# A minibinder against a mycobacterial polyketide cyclase

The binder covered a patch on a polyketide cyclase from Mycobacteriales where a helical face, largely aliphatic with basic residues toward one end, lay beside strands and loops bearing phenylalanines and arginines.

Target sequence: MAHGTTASVFITHPVHVVWDYIINPDNISHVLPGLLATYADKEPPYQAGDRWYGKARLFGITYDWVGVFTRVVLPRRMEFESTQSRFPFATCDILEEVPGGTRYTCQVTGEALFGGTLGRVVDALASKAYQRMLSRHRERLPEHVDAWASTRHS

Starting binder, 69 residues: HEEEEFEELMRLLADGDFEELMERLGGMSLSELKRFYAYVERRYRGSPNGKIMRIIIKFYIKQKEKEEQ

This is the structural model for those sequences.
């Protein structure tokens, strides 16, 4: 079924600042690889049952997606699950207060795309590629949060 | 020409450049994908990488066929 990709990063901002960043649909392209545009039916805060939807491009395929929050424990944890997507996915985001800032851990779980024994090899290749993309996003995320937080003070 | 491009795609798979490979395949037309499939079937019959590539190509063929309906 699913296999997961996990990445963590330290961000020199309080948990509530990081939460406000990652819960904002306008910022999601900097948080997860492949998400081009994200929209919501309402303003934050969100709770289980609330929808996000948008457009993504992954592995050379552009597609529309829809998903729902399945669990929200503000400001520490949110879980989200696609309900319509070319590449079905689920996420778990965890924010922890640590000295000097926040440790943000993102877990992304995808469905197997290919069947059979050789299909598992292809799925492993896709998973490894996604891990690299997620790691690149994590490396740049702190500076994106810094820039965003700075514009809020202006 | 085309065969040179197909060999580059096989090299991407062999090198583990899966992100680039999938982006390139996503940009190919249905007819190009079908020609690539036939090429792999002919030149890489029995090869583990040939079997893997054919699975990936069929994924994109199915994608392109859906888009044309």
């Amino acid at each position: 079924m699913a296999h997961g990709t996990t990445a963590s990063v330290f961000i020199t901002h309080p948990v509530h600042v990081v939460w406000d960043y990652i819960i904002n649909p306008d910022n999601i392209s900097h948080v997860l690889p492949g998400l081009l545009a994200t929209y919501a039916d309402k303003e934050p805060p969100y709770q289980a049952g609330d929808r996000w939807y948008g457009k993504a491009r992954l592995f050379g395929i552009t597609y529309d997606w829809v998903g729902v929050f399945t669990r929200v424990v503000l400001p520490r944890r949110m879980e989200f699950e696609s309900t319509q997507s070319r590449f079905p996915f689920a996420t778990c985001d965890i924010l922890e207060e640590v000295p000097g800032g926040t440790r943000y851990t993102c877990q992304v779980t995808g469905e197997a795309l290919f069947g059979g024994t050789l299909g598992r090899v292809v799925d492993a290749l896709a998973s490894k590629a996604y891990q690299r993309m997620l790691s690149r996003h994590r490396e740049r995320l702190p500076e994106h949060v810094d820039a965003w937080a700075s514009t809020r003070h202006s | 020409h085309e065969e040179e491009e197909f060999e580059e795609l096989m090299r991407l798979l062999a090198d583990g450049d899966f992100e680039e490979l999938m982006e390139r395949l996503g940009g190919m037309s249905l007819s190009e994908l079908k020609r690539f499939y036939a090429y792999v079937e002919r030149r890489y019959r029995g090869s583990p990488n040939g079997k893997i590539m054919r699975i990936i190509i069929k994924f994109y063929i199915k994608q392109k066929e859906k888009e044309e309906q």

From the binder's helix 2, F18 and E19 faced the target's helical surface, while M22 and E23 reached the stretch from target R57 to G60. From helix 4, binder I55, I56, F59, Y60 and Q63 covered an area that included target I61, R86, F114 and V122. Both chains had a phenylalanine numbered 59.

All the structures described here, and all the changes in binding, were computational estimates rather than measurements. Each design was built on the best one so far, called the baseline, and its replacements were kept only if it improved on that baseline.

## Helix 2 and the target's helical face

The first design combined E19V and M22Y. Binder E19 had rested against target M133 and formed a salt bridge with R136, while binder M22 had touched target F59. According to the model, the pair likely diminished binding, and the starting sequence remained the baseline.

V19 lay against target A129 and M133, and Y22 reached target F59, A126 and A129. The salt bridge was gone, however, and binder F18 no longer met target V122 or A126. These losses may have outweighed the new packing.

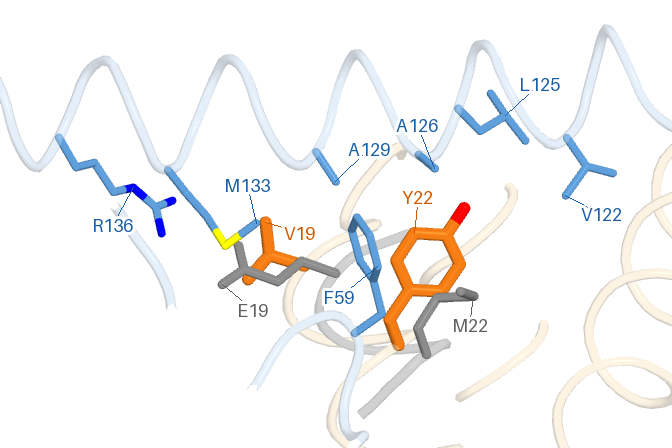
M22Y and E19V near target F59, A126, A129, M133 and R136, with old side chains in gray, new ones in orange and target residues in blue. These views use one predicted model apiece and draw its polar contacts as dashes; the text counts only contacts that most of the models share.

The next design carried H1G and I55V. Binder H1 had made no lasting contact with the target, and I55 had sat against target F114 and L118. The prediction for this pair: a better binder. Both replacements entered the baseline.

G1 also stayed clear of the target. V55 kept the old contacts and added target V122, while binder I52 now met target V121. The smaller branched side chain may have let helix 4 settle more snugly, although its effect was not separated from that of H1G.

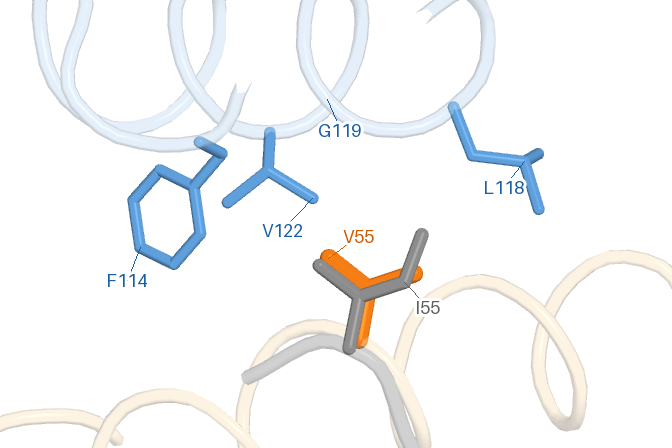
I55V beside target F114, L118 and V122.

F18W and E19F came next. Binder F18 had lain across target V122, L125, A126 and A129, and E19 had engaged target M133 and R136. With these replacements in place, predicted binding was far weaker than for the baseline.

W18 touched the same residues as before, and F19 retained target M133 but could not pair with R136. Binder F59 also lost target R86. Removing the charge was a plausible cost, and the bulk of tryptophan may have added to it.

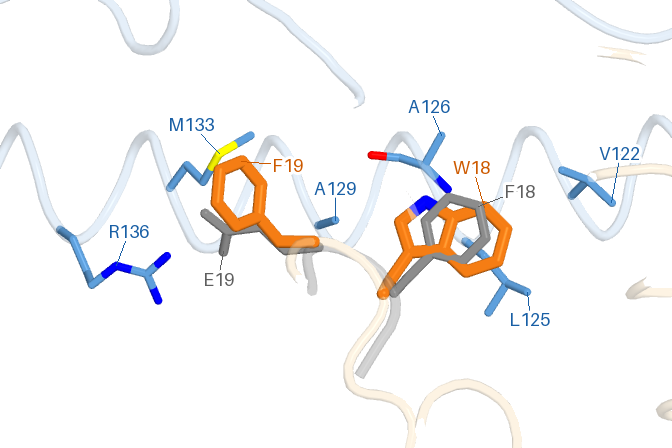
F18W and E19F facing target V122, L125, A126, A129, M133 and R136.

## The target's loops and their surroundings

F18M was paired with Y60I. Binder F18 had spanned the helical face, while Y60 had leaned on target I61 and hydrogen-bonded to the backbone of target F59. The model indicated that the pair likely diminished binding greatly.

M18 reached only target L125, and I60, which had no hydroxyl to offer, merely grazed target I61. Binder F59 gained target L113 but lost R86. The aliphatic side chains probably could not cover the surface that the rings had occupied.

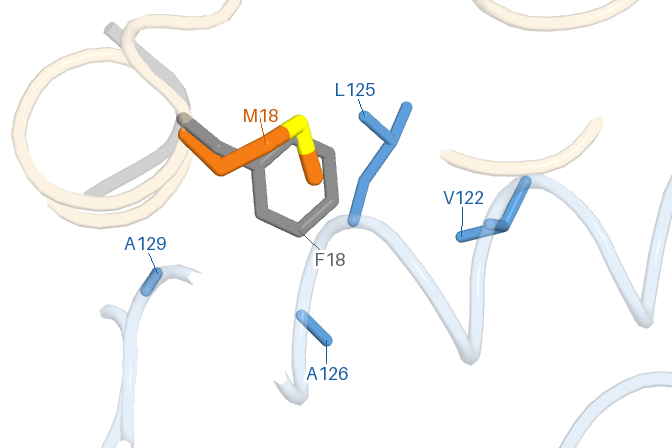
F18M with target V122, L125, A126 and A129.

In helix 4, I52L accompanied F59Y. Binder I52 had touched target V121, and binder F59 had nestled among target I61, R86, F87 and F114. The computed result: a much worse binder.

L52 kept target V121 and added V122, whereas Y59 held target I61 and F114 but lost R86 and F87. A hydroxyl needs both room and a hydrogen-bonding partner, and this site may have lacked one or the other.

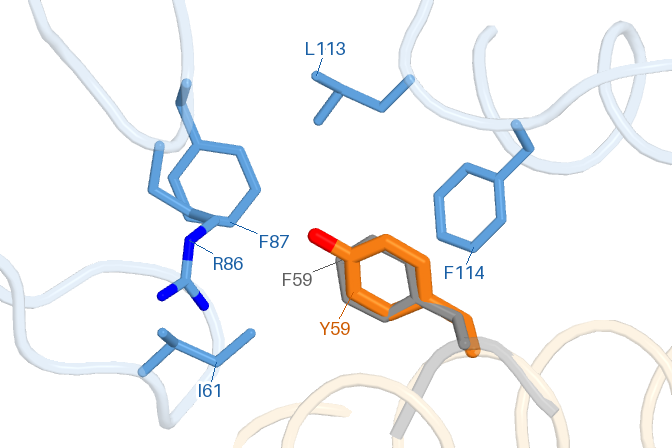
F59Y among target I61, R86, F87 and F114.

Another design joined M22N to Y60I. Binder M22 had contacted target F59, and Y60 had engaged that residue's backbone along with target I61. With both replacements present, binding was expected to be far weaker than for the baseline.

The binder could not be placed reliably, so no new contacts could be read. On chemical grounds, putting a short polar amide at a hydrophobic site while removing the tyrosine's hydrogen bond may have loosened both helices from the target.

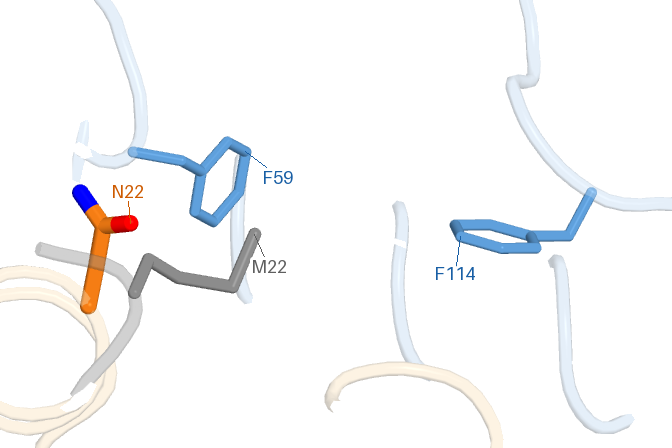
M22N shown with target F59 and F114.

E19F was then combined with Q63Y. Binder E19 had met target M133 and R136, while Q63 had rested on target I61 and hydrogen-bonded to R86. Judging by the model, these replacements likely weakened binding by a large margin.

F19 lay against target F59 and M133, and Y63 against target I61, but neither kept its polar link to an arginine. Aromatic packing was apparently a poor substitute.

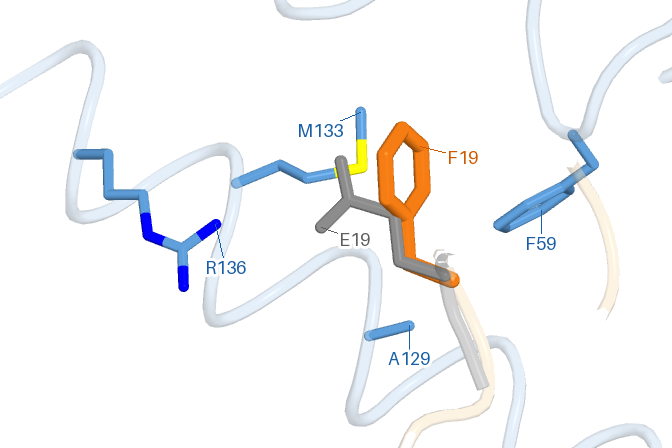
E19F near target F59, M133 and R136.

The following design carried K51L and F59Y. Binder K51 had only brushed target L118, and binder F59 had occupied the site formed by target I61, R86, F87 and F114. The modelled outcome: a far worse binder.

L51 made firmer contact with target L118, but Y59 again lost target R86 and F87. The same loss alongside different partner replacements suggested that the tyrosine was responsible, though it was never tested alone.

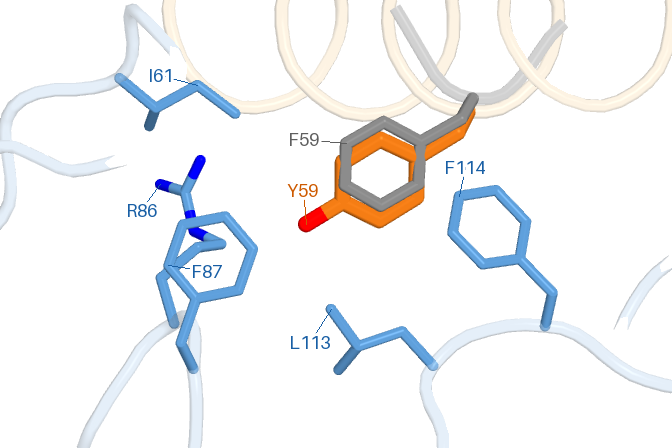
F59Y with target I61, R86, F87, L113 and F114.

## Between the helical face and the target's F59 loop

F18Y and M22F were introduced together. Binder F18 had covered target V122, L125, A126 and A129, and M22 had touched target F59. With this pair in place, predicted binding was stronger than for the baseline, and both replacements were carried forward with G1 and V55.

Y18 now lay along target L125 and K128. F22 kept target F59 and extended to L125, A126 and A129, taking over much of the surface that F18 had covered. A nonpolar ring bridging loop and helix plausibly helped, but the two replacements may have worked as a unit.

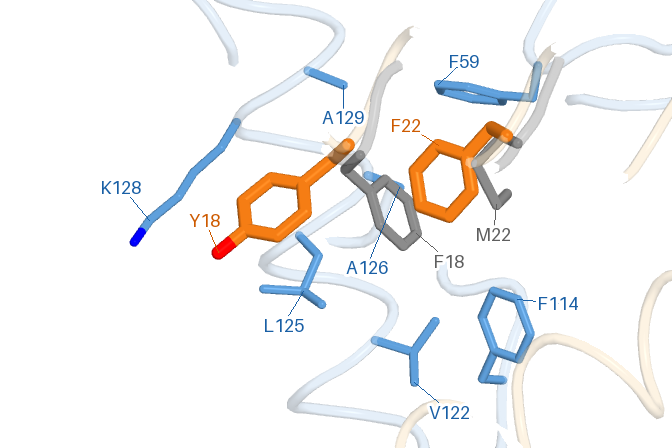
F18Y and M22F with target F59, L125, A126, K128 and A129.

G26A and E67D altered residues at the margin, where binder G26 had skimmed target G60 and binder E67 had skimmed target I61. By the model's estimate, the pair likely diminished binding.

A26 pressed against target G60, D67 made no persistent contact, and binder K51 settled on target L118. Meanwhile binder F22 lost target L125. Even a methyl group beside the loop may have nudged helix 2 out of position.

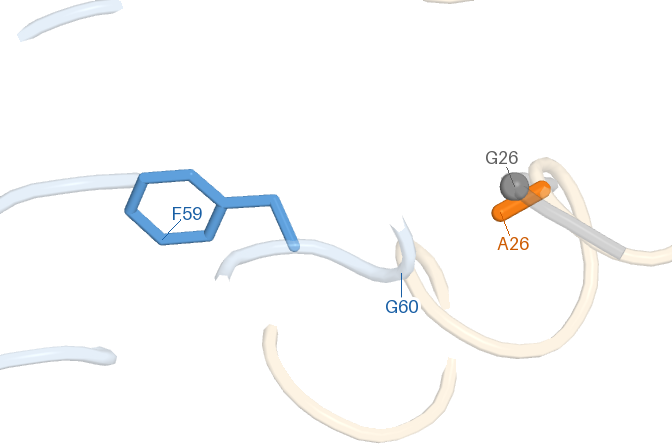
G26A beside target F59 and G60.

The next replacements were E23F and I56F. Binder E23 had formed a salt bridge with target R57 and a hydrogen bond to the backbone of G60, while binder I56 had touched target V122. The prediction: a much worse binder.

F23 lost both polar interactions and scarcely reached target G60. F56 added target L125, but binder F22 lost that same residue and binder I52 lost target V121. The larger ring probably displaced its neighbours, compounding the loss of the glutamate.

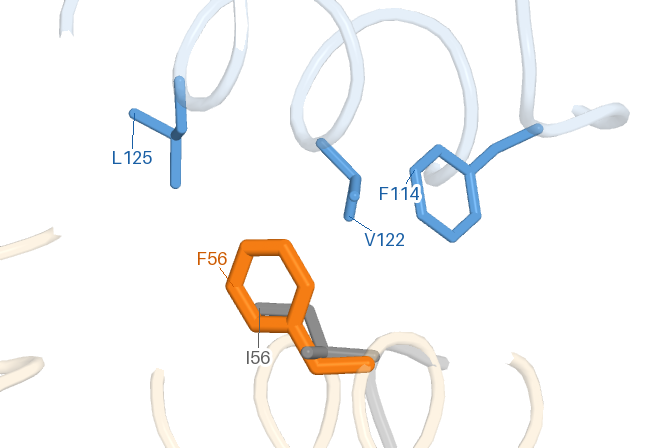
I56F with target F114, V122 and L125.

F22Y was tried with K51H. Binder F22 had linked target F59 to L125, A126 and A129, and binder K51 had lightly touched target L118. With these replacements, computed binding was far weaker than for the baseline.

H51 remained just as peripheral. Y22 gained a hydrogen bond to the backbone of target A126 but lost L125. Burying a hydroxyl may have cost more than that bond repaid, although the contacts did not readily explain so large a drop.

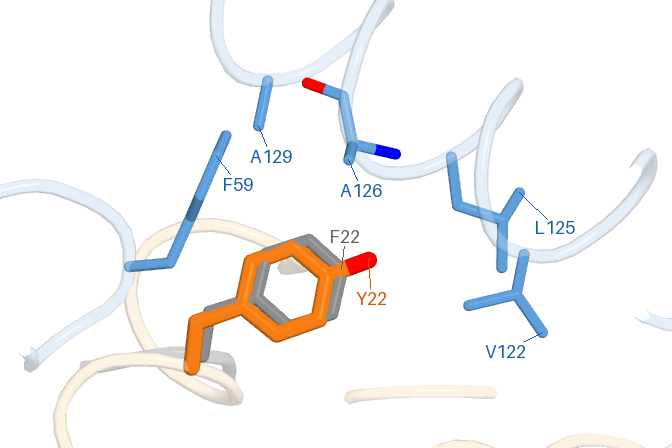
F22Y among target F59, L125, A126 and A129.

## The rim and the adjoining core

K51R and E67D preserved the charges of two binder residues that had just reached target L118 and I61, respectively. The model suggested that the pair likely reduced binding.

R51 still hardly touched target L118, and D67 formed a salt bridge with target R86. These contacts did not account for the decline.

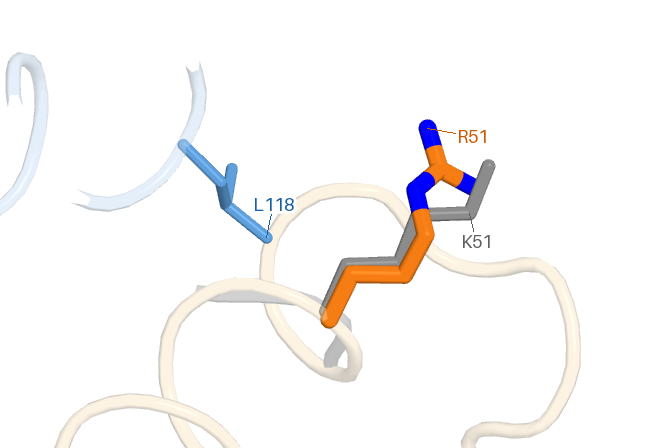
K51R beside target L118.

E19I came with Y60L. Binder E19 had engaged target M133 and R136, and Y60 had held target I61 and the backbone of target F59. The computed verdict: a far worse binder.

I19 met target A129, R132 and M133 without a salt bridge, and L60 only brushed target F59 and I61. Binder F22 lost target L125, binder E23 lost its bond to target G60, and binder F59 exchanged target I61 for L113. Such scattered changes suggested that the polar links had helped to position the whole binder.

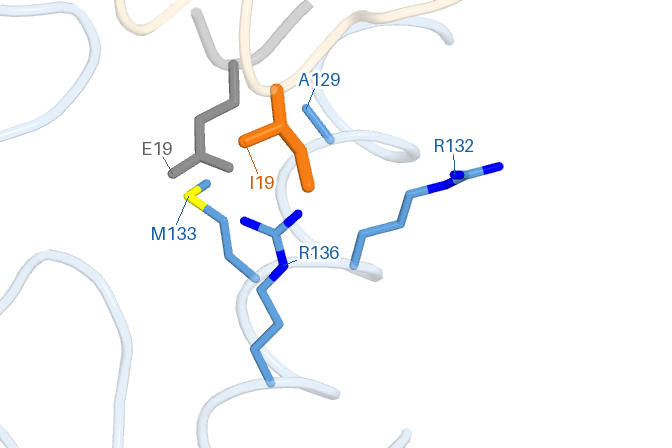
E19I with target A129, R132, M133 and R136.

G26E and I52Y enlarged two binder residues, of which G26 had grazed target G60 and I52 had rested on target V121. With both in place, modelled binding was much weaker than for the baseline.

E26 met target G60 and I61, and Y52 met target L118 and V121. Binder Y18 and K51 gained target A129 and L118, respectively. Yet binder F22 lost target L125 and A129, and binder E23 lost its backbone hydrogen bond. Added bulk may have pried helix 2 from its seat.

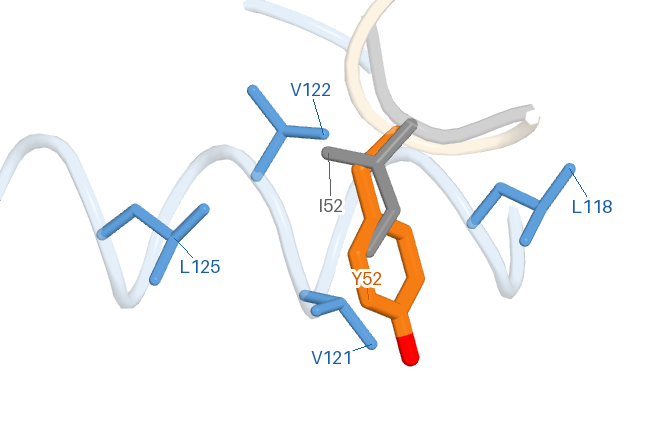
I52Y with target L118, V121, V122 and L125.

E19D was combined with F59H. Binder E19 had contacted target M133 and R136, and binder F59 had sat among target I61, R86, F87 and F114. From the calculation, the pair likely diminished binding.

D19 preserved both packing and salt bridge, and binder D17 gained a salt bridge with target R132. H59, however, kept only target F114, which binder V55 no longer touched. Binder K66 was also no longer close to the like charge of target R86. Since the charge interactions looked no worse, the smaller, more polar histidine was the likelier cause.

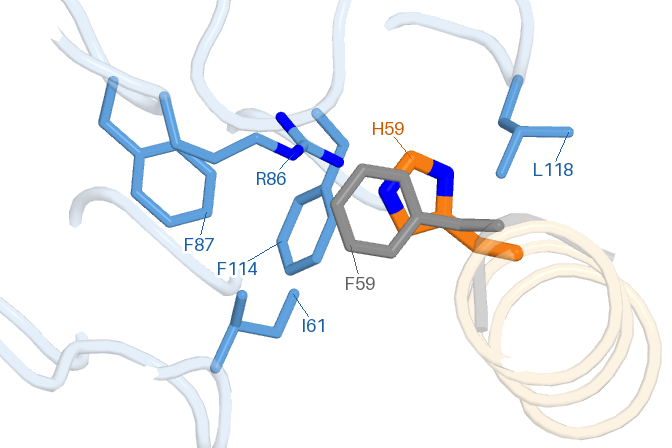
F59H with target I61, R86, F87 and F114.

F22R was paired with Q63W. Binder F22 had bridged target F59 and the helical face, while Q63 had touched target I61 and hydrogen-bonded to R86. The predicted outcome: a much worse binder.

The model found no dependable arrangement of the complex. Arginine presumably suited the hydrophobic site poorly, and tryptophan could not accept a hydrogen bond as glutamine had.

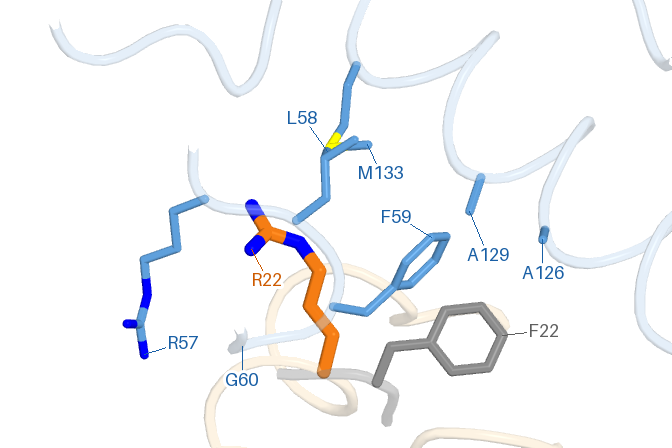
F22R shown with target R57, F59, A126, A129 and M133.

## The interface as a whole

The best design carried H1G, F18Y, M22F and I55V. It was predicted to bind better than the starting sequence, and its interface was modelled with confidence.

Final binder: GEEEEFEELMRLLADGDYEELFERLGGMSLSELKRFYAYVERRYRGSPNGKIMRVIIKFYIKQKEKEEQ

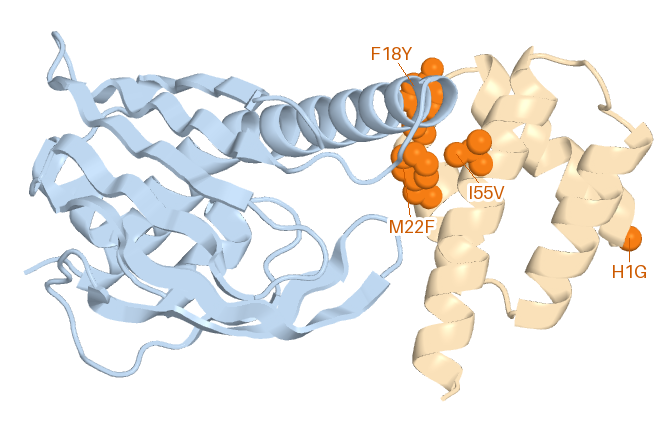
The final complex, with the target in pale blue, the binder in pale orange and side chains that differ from the start as orange spheres.

Because replacements always came in pairs, the preferences at individual positions remained inferences. The predictions favored a hydrophobic core with phenylalanine at binder positions 22 and 59, the first joining target F59 to the helical face and the second lying among target I61, R86, F87 and F114. Alongside F22, binder Y18 suited target L125 and K128, while compact aliphatic residues at binder positions 52, 55 and 56 matched target L118, V121 and V122.

Around that core, the predictions favored specific polar partners: binder E19 for target R136, binder E23 for target R57 and the G60 backbone, binder Y60 for the backbone of target F59, and binder Q63 for target R86. They argued against trading those links for hydrophobic packing, placing hydroxyls or other polar groups at binder positions 22 and 59, and adding bulk at 26, 52 or 56.